# Side-chain requirements for a nanobody against a bacterial DUF3343 protein

A protein surface that mixes hydrophobic groups with charges poses a chemical dilemma: a partner must cover the former without stripping water from the latter and leaving them unpaired. The site studied here, on a bacterial DUF3343 domain-containing protein, combined a proline-rich loop and a partly nonpolar strand with several arginines and an aspartate. The binder was a 120-residue nanobody (VHH).

Target sequence: MSALPPTHTLFLVPSANHAVQGEQALLRARIECRLLPVPRQVSSQCGVCLRVDWAERHRAGEVLGVAGTVVEGTHDIRMDGQQ

Starting nanobody: QVQLQESGGGLVQAGGSLRLSCAASGSISDILMMGWYRQAPGKQRELVAAIYASGEEMYANSVKGRFTISRDNAANTVYLQMNSLKPEDTAVYYCNVLEDVTPNKFEEYWGQGTQVTVSS

Structure prediction before any mutation:
């Protein structure tokens, strides 16, 4: 029985402006993403981060790099929705 | 299981104010943060404001100085006071709660949305 994989990857960035610029780059590349307040369990840094599907993490990282979006860290997480 | 109910939306003239409320019901053990997103027609849902369990607040640059988030811990309710409203603020506003389950595992809850329309 394999361990459950992450569902999303968070990209930590230096500022909200970096997050917005990165979001636009990802959307232009047709990668779904969302700005998210940095969870304290992920980092003591307060601010916003970029969330993408875990399956897209490598492509998203490449897009952000080409766009010049500074990425200070990446974290794989499991985030489930409840309704 | 948690349910979120937004209220307080409506039609308002530019320059006006509205106060949104979001009441959480059900069993929530470790709320990491509560917040508001909004989505205008044809646009992606965007973060507006959030408040951590510590009480620390954060705001999108587009609303900073005009919107204030607050929380009533006893009622598990988060509020968004929206002042100096602009037509650009027109959107459906969604309440969002992030629950801390275990390290690197979170549960996310959404409300149904409440419409805010700002006329020029």
């Amino acid at each position: 029985m394999s361990a459950l994989p992450p569902t999303h990857t968070l990209f930590l960035v230096p500022s909200a402006n970096h997050a917005v610029q990165g979001e636009q780059a990802l959307l232009r590349a047709r990668i779904e993403c969302r700005l998210l307040p940095v969870p304290r369990q992920v980092s003591s840094q307060c601010g916003v981060c970029l969330r993408v599907d875990w399956a897209e993490r490598h492509r998203a990282g490449e897009v952000l790099g080409v766009a010049g979006t500074v990425v200070e860290g990446t974290h794989d997480i499991r985030m489930d929705g409840q309704q | 299981q948690v349910q979120l109910q937004e209220s307080g939306g409506g039609l308002v003239q530019a320059g006006g104010s509205l106060r949104l409320s979001c009441a959480a019901s059900g069993s929530i053990s470790d709320i990491l943060m509560m917040g508001w997103y909004r989505q205008a027609p044809g646009k992606q849902r965007e973060l507006v404001a959030a408040i951590y369990a510590s009480g620390e607040e954060m705001y999108a640059n587009s609303v900073k100085g005009r919107f204030t988030i607050s929380r009533d811990n006893a009622a598990n309710t988060v509020y968004l006071q929206m002042n100096s409203l602009k037509p650009e603020d027109t959107a459906v506003y969604y309440c969002n709660v992030l629950e801390d389950v275990t390290p690197n595992k979170f549960e996310e809850y959404w409300g149904q949305g409440t419409q805010v329309t700002v006329s020029s």

All structures and binding effects described here were computed, and none was tested experimentally. Residues are numbered sequentially along each chain, without an antibody numbering scheme.

In the starting model, the binder's framework and CDR2 met the target around R34 to R40, while CDR3 paired its backbone with the target strand at R78 and D80. Each variant was built from, and compared with, the current lead, initially the starting design. Substitutions always refer to the binder.

## 1. L32R

L32, in CDR1, only grazed target P39. Replacing it with arginine sharply lowered computed binding, and the substitution was dropped. No reliable pose emerged, although repulsion from nearby target R40 was a plausible cause.

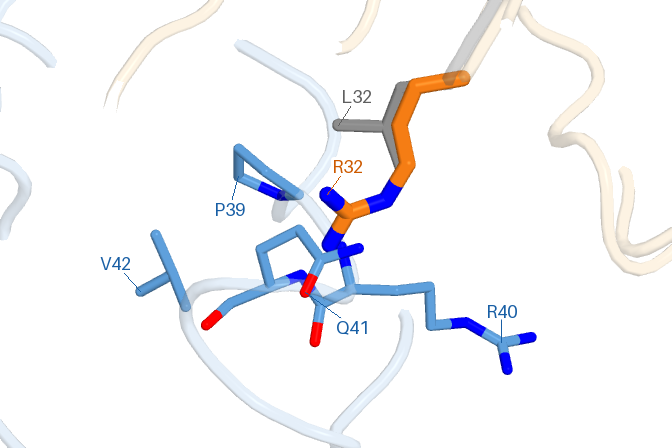
L32R overlaid on the earlier pose near target P39, R40 and Q41, with the old side chain gray, the new one orange and target residues blue. The close-ups each come from a single predicted structure, whose polar contacts are dashed; some don't hold up in repeat predictions, and the text doesn't count them.

## 2. Y52F+F106S+Y109S

In CDR2, Y52 hydrogen-bonded to the backbone of target V38 and lay against V38 and R40. In CDR3, F106 contacted target P39, Q41, I77 and M79, and Y109 contacted Q82. The variant was a far poorer predicted binder and was discarded. It could not be placed confidently on the target; losing a hydroxyl and two aromatic rings at once left several possible culprits.

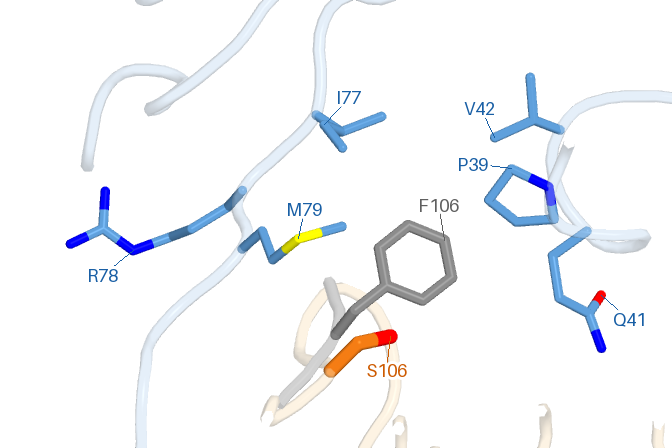
F106S overlaid on the earlier pose, with target P39, Q41, I77 and M79.

## 3. F106Y

F106 bridged the target's P39 loop and its I77 and M79 side chains. Adding a hydroxyl left computed binding essentially unchanged, so phenylalanine stayed. Tyrosine kept the backbone pairing and the contacts with P39, I77 and M79, though a few neighboring contacts lapsed. The ring, common to both residues, appeared to do the work.

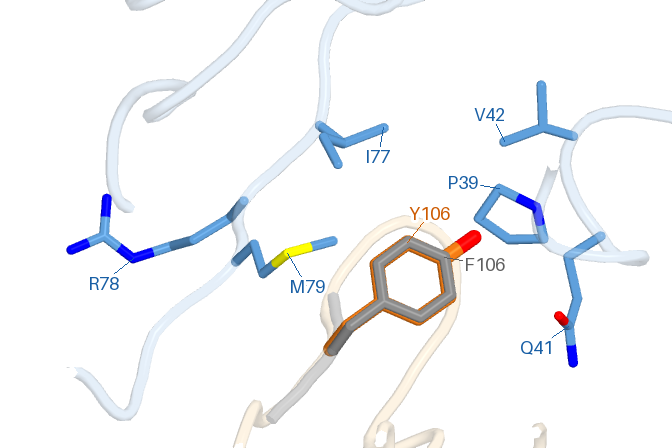
F106Y beside target P39, Q41, I77 and M79.

## 4. N104L+E107F

Within CDR3, N104 met target R78 only through backbone hydrogen bonding, while E107 hydrogen-bonded to target Q82 but sat near the like-charged D80. The pair was expected to enhance affinity and became the current lead. L104 added contact with target I77, and F107 lay along D80, G81 and Q82. Extra burial and relief of repulsion probably helped, though this variant could not separate them.

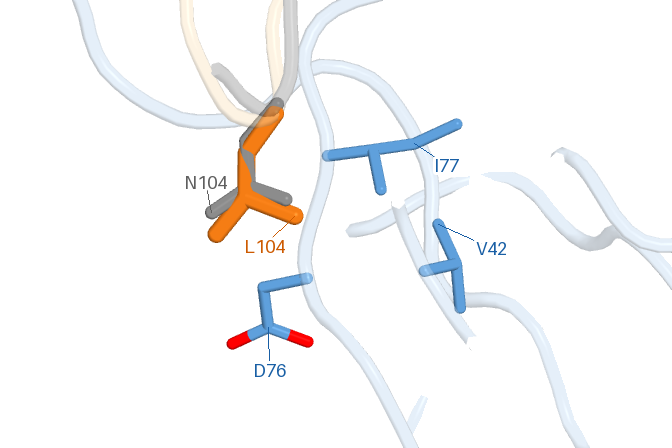
N104L near target V42, D76 and I77.

## 5. Y52K+L98V+Y109F

Y52 held target V38 and R40, L98 in CDR3 touched target M79, and Y109 rested against Q82. Computed binding fell steeply, and the current lead stood. Without a dependable pose the cause was uncertain, but lysine would have replaced a ring with a positive charge beside target R40.

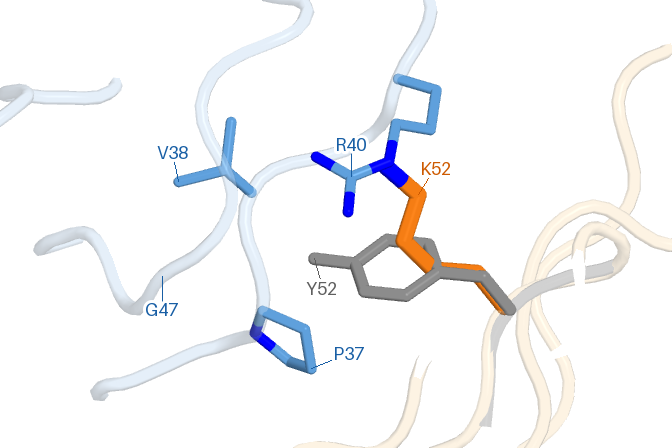
Y52K overlaid on the earlier pose, with target P37, V38, R40 and G47.

## 6. Y52N+D100N+Y109F

Alongside Y52, at target V38 and R40, and Y109, at Q82, this variant altered CDR3 residue D100, which hydrogen-bonded to target Q41. It was expected to reduce affinity greatly and was rejected. N100 preserved that bond, whereas N52 scarcely reached R40 and F109 had no persistent contact. Asparagine seemed too short to replace Y52, although the other substitutions may have contributed.

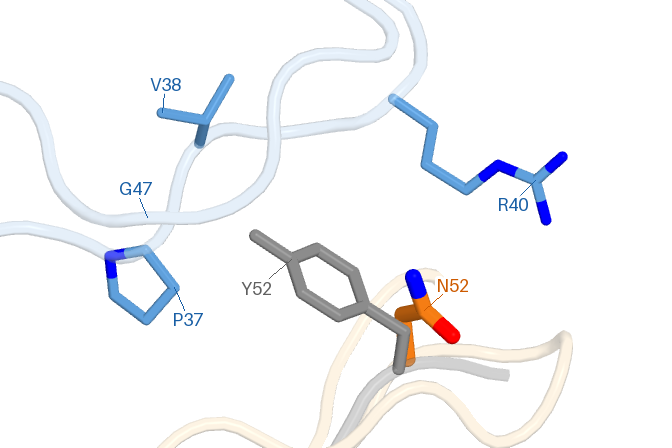
Y52N among target P37, V38, R40 and G47.

## 7. A53S+K105R+F106Y

A53, in CDR2, had no lasting target contact; K105, in CDR3, lay against target R78; and F106 touched P39, I77 and M79. Computed binding went up, and all three substitutions entered the current lead. S53 still made no steady contact, R105 stayed against R78 despite their like charges, and Y106 now hydrogen-bonded to target Q41. That bond may have helped, but F106Y alone had been neutral earlier, so the credit belonged to the combination.

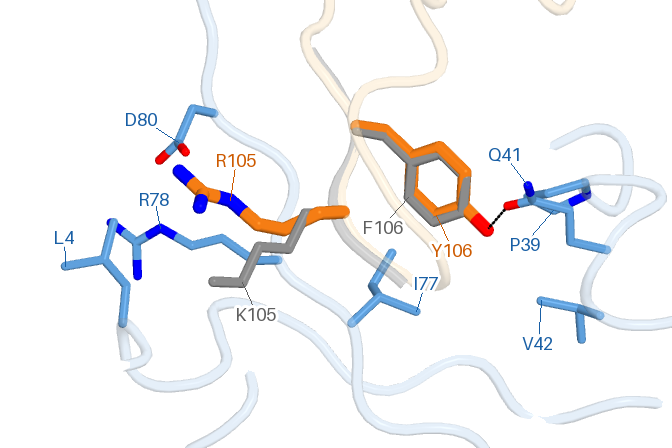
F106Y and K105R with target P39, Q41, I77, R78 and D80.

## 8. L104S

L104 rested on target I77 and paired its backbone with R78. Serine gave a poorer predicted binder, so leucine was retained. The backbone pairing survived, but the I77 contact vanished, as did the salt bridge from binder E56 to target R40. This isolated substitution suggested that nonpolar bulk at position 104 was useful.

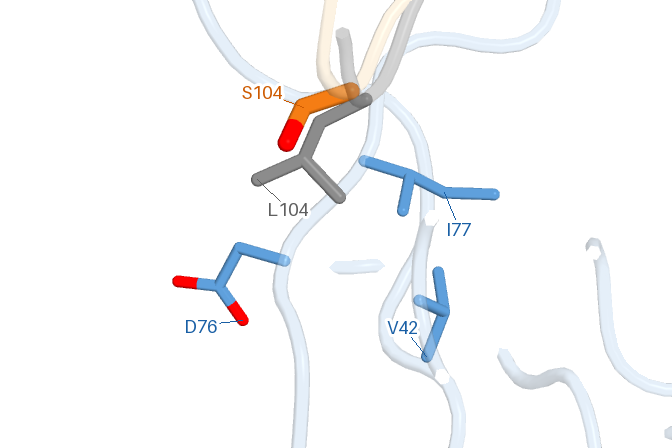
L104S near target V42, D76 and I77.

## 9. Y52S+R105N+F107R

Y52 engaged target V38 and R40, R105 lay against R78, and F107 covered D80 to Q82. Together the substitutions were expected to reduce affinity severely, and none was kept. S52 lost steady contact, N105 still touched R78, and R107 met only D80. Target R40 exchanged binder E56 for D30 and D100 as salt-bridge partners, suggesting that the loop was held differently without the tyrosine.

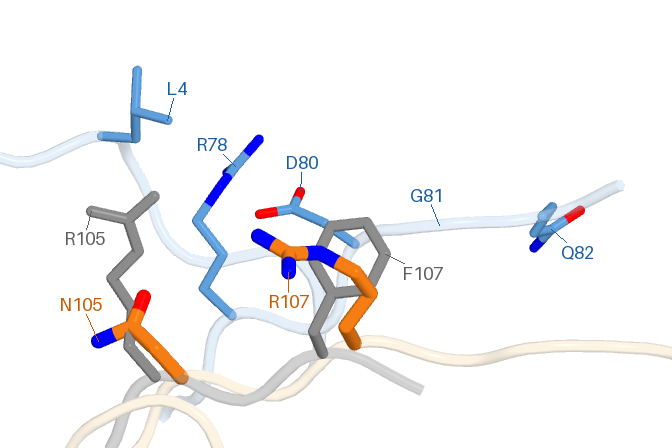
F107R and R105N with target R78, D80, G81 and Q82.

## 10. M33V+R105Y+F107R

M33, in CDR1, touched target P37, while R105 and F107 flanked the strand from R78 to Q82. Predicted affinity was about the same, and the current lead remained. V33 kept the P37 contact. R107 hardly reached target D80, but Y105 touched both R78 and D80 and hydrogen-bonded to the latter, perhaps offsetting the lost phenyl ring. With F107R tolerated here, Y52S became a likelier cause of the preceding decline.

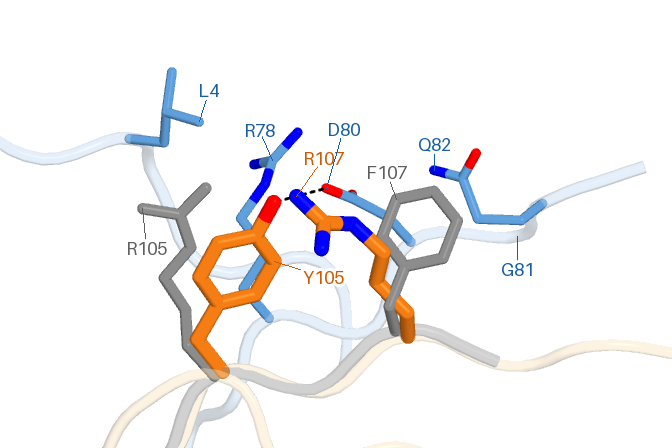
R105Y and F107R with target R78, D80, G81 and Q82.

## 11. Y52M+E56D+Y106M

Y52 and E56, both in CDR2, engaged target R40, the latter through a salt bridge; Y106 contacted P39, Q41, I77 and M79. This was a much poorer predicted binder and was abandoned. The pose shifted: M52 touched only target P37, the shorter D56 lost contact, and M106 gave up Q41 and I77. Similar hydrophobicity or charge apparently could not replace shape and reach.

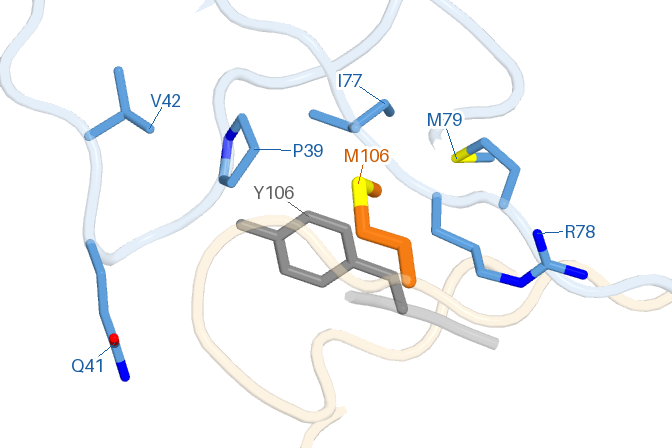
Y106M beside target P39, Q41, I77 and M79.

## 12. D100Y

D100 hydrogen-bonded to target Q41. Tyrosine drove computed binding far down and was not adopted. The ring lay against Q41 without the hydrogen bond, and binder F107 lost contact with target G81. A compact polar group probably suited this position better, although these modest changes did not fully explain so large a drop.

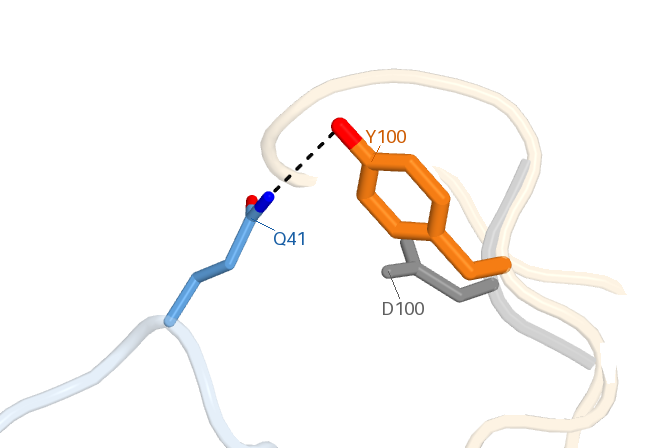
D100Y next to target Q41.

## 13. A50V

A50, in CDR2, sat against target P37. Valine was expected to reduce affinity, so alanine stayed. The same contact persisted and offered no explanation; a branched side chain may simply have crowded the proline.

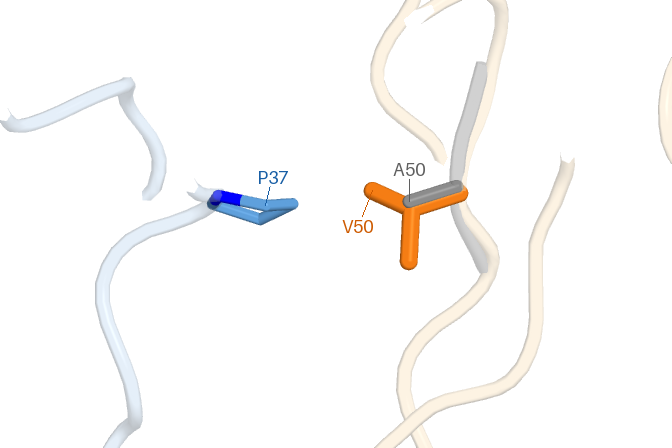
A50V against target P37.

## 14. L104D+Y106L+F107L

L104 touched target I77, Y106 joined the P39 loop to the strand, and F107 covered D80 to Q82. Computed binding dropped markedly, and the variant was set aside. Backbone pairing held, but D104 lost I77, L106 lost the hydrogen bond to Q41, and L107 reached only D80. Binder D100 also released target Q41. Strand pairing thus seemed insufficient without suitable side chains.

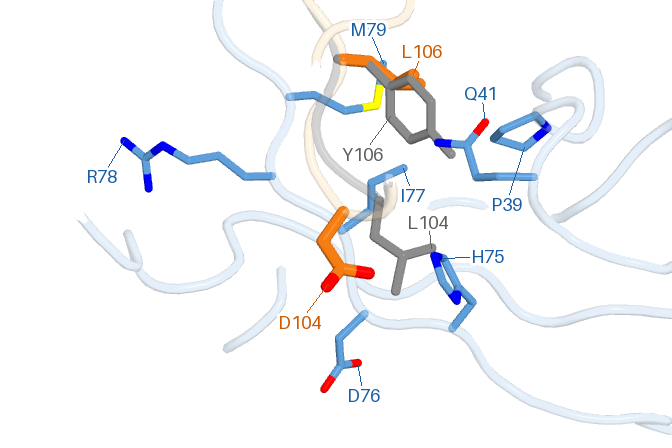
Y106L and L104D with target P39, Q41, D76, I77 and M79.

## 15. F107T

The F107 ring spanned target D80, G81 and Q82. With threonine the nanobody was a poorer predicted binder, and phenylalanine was kept. T107 merely brushed D80. Because it carried no charge, the result implied that the ring contributed something beyond removing the original glutamate.

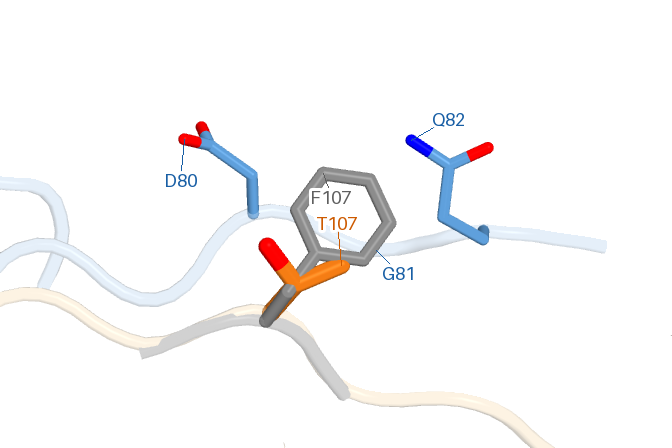
F107T alongside target D80, G81 and Q82.

## 16. L32D

In the current lead, L32 rested against target P39. Aspartate made no appreciable difference to computed binding and was not carried forward. D32 formed a salt bridge with target R40 and hydrogen-bonded to its backbone, but binder E56 lost its own bridge to R40. One ion pair had apparently been traded for another.

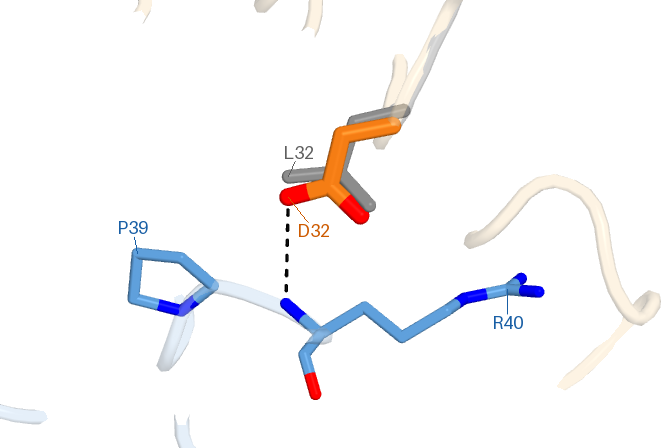
L32D near target P39 and R40.

## 17. Y106S+F107N

These adjacent rings covered target P39, Q41, I77 and M79 on one side and D80 to Q82 on the other. Replacing both was expected to reduce affinity greatly, and the current lead was unchanged. S106 retained only backbone pairing, and binder L104 lost target I77. N107 hydrogen-bonded to Q82, which presumably could not repay so much lost nonpolar contact.

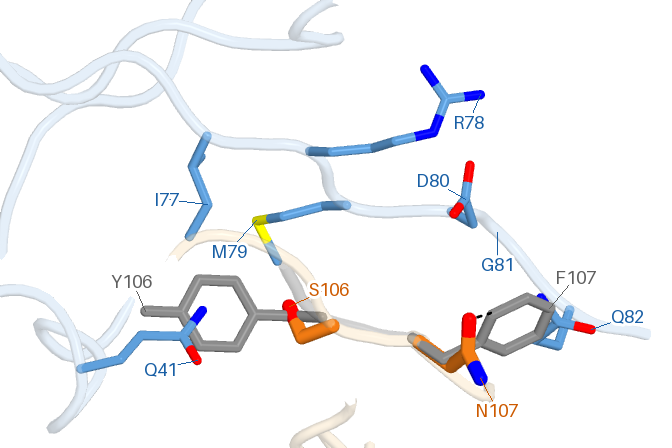
Y106S and F107N with target Q41, I77, M79, D80 and Q82.

## 18. L32H

The sole target contact of L32 was P39. Histidine raised computed binding and was adopted. H32 kept P39, added contact with R40 and hydrogen-bonded to its backbone, while binder E56 retained its salt bridge. A largely neutral polar ring could plausibly engage R40 without repelling it, as arginine might, or competing with E56, as aspartate appeared to.

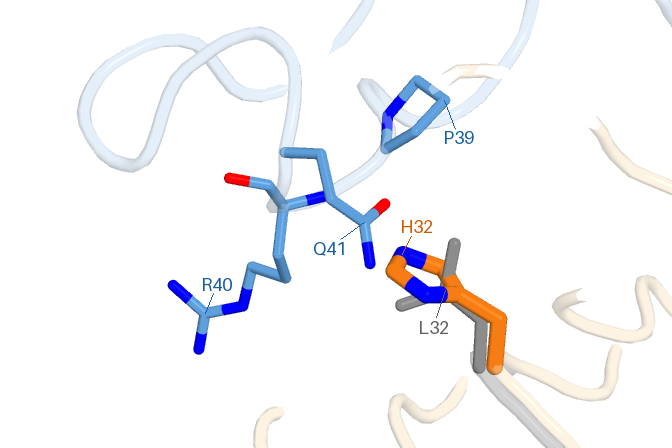
L32H with target P39, R40 and Q41.

## The final design and the demands of the site

The best design carried L32H+A53S+N104L+K105R+F106Y+E107F. It had a confidently modeled interface and was a far better predicted binder than the starting nanobody.

Final sequence: QVQLQESGGGLVQAGGSLRLSCAASGSISDIHMMGWYRQAPGKQRELVAAIYSSGEEMYANSVKGRFTISRDNAANTVYLQMNSLKPEDTAVYYCNVLEDVTPLRYFEYWGQGTQVTVSS

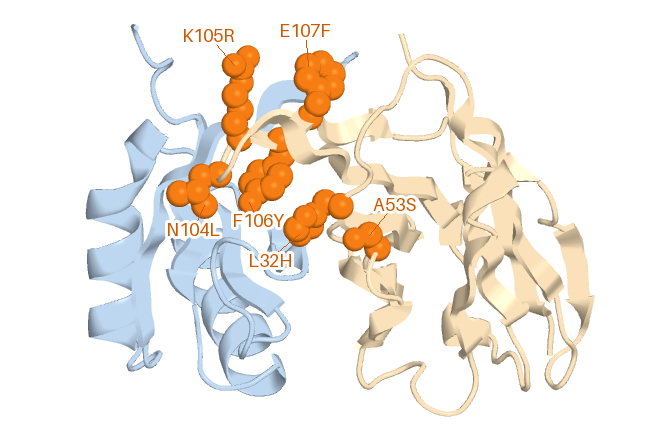
The final complex, with the target pale blue, the binder pale orange and side chains differing from the start as orange spheres.

Along the target strand, the predictions favored CDR3 backbone pairing supported by large side chains: leucine at binder position 104 against target I77, phenylalanine or tyrosine at 106 between P39 and I77, and phenylalanine at 107 over D80 to Q82. Position 105 appeared more permissive. Binder Y37, E108 and W110 met target R34 in both the starting and final models, but were never varied.

Around the target's P37 to Q41 loop, the predictions favored a small binder residue at 50, histidine at 32, aspartate at 100 to hydrogen-bond with Q41, and glutamate at 56 to reach R40. Tyrosine appeared important at 52, since every variant lacking it was a much poorer predicted binder, although it was never replaced alone.

The models argued against arginine at 32, added bulk at 50 or 100, and small polar residues at 104, 106 or 107. Overall, they favored new contacts that preserved existing ones over a salt bridge that merely displaced another.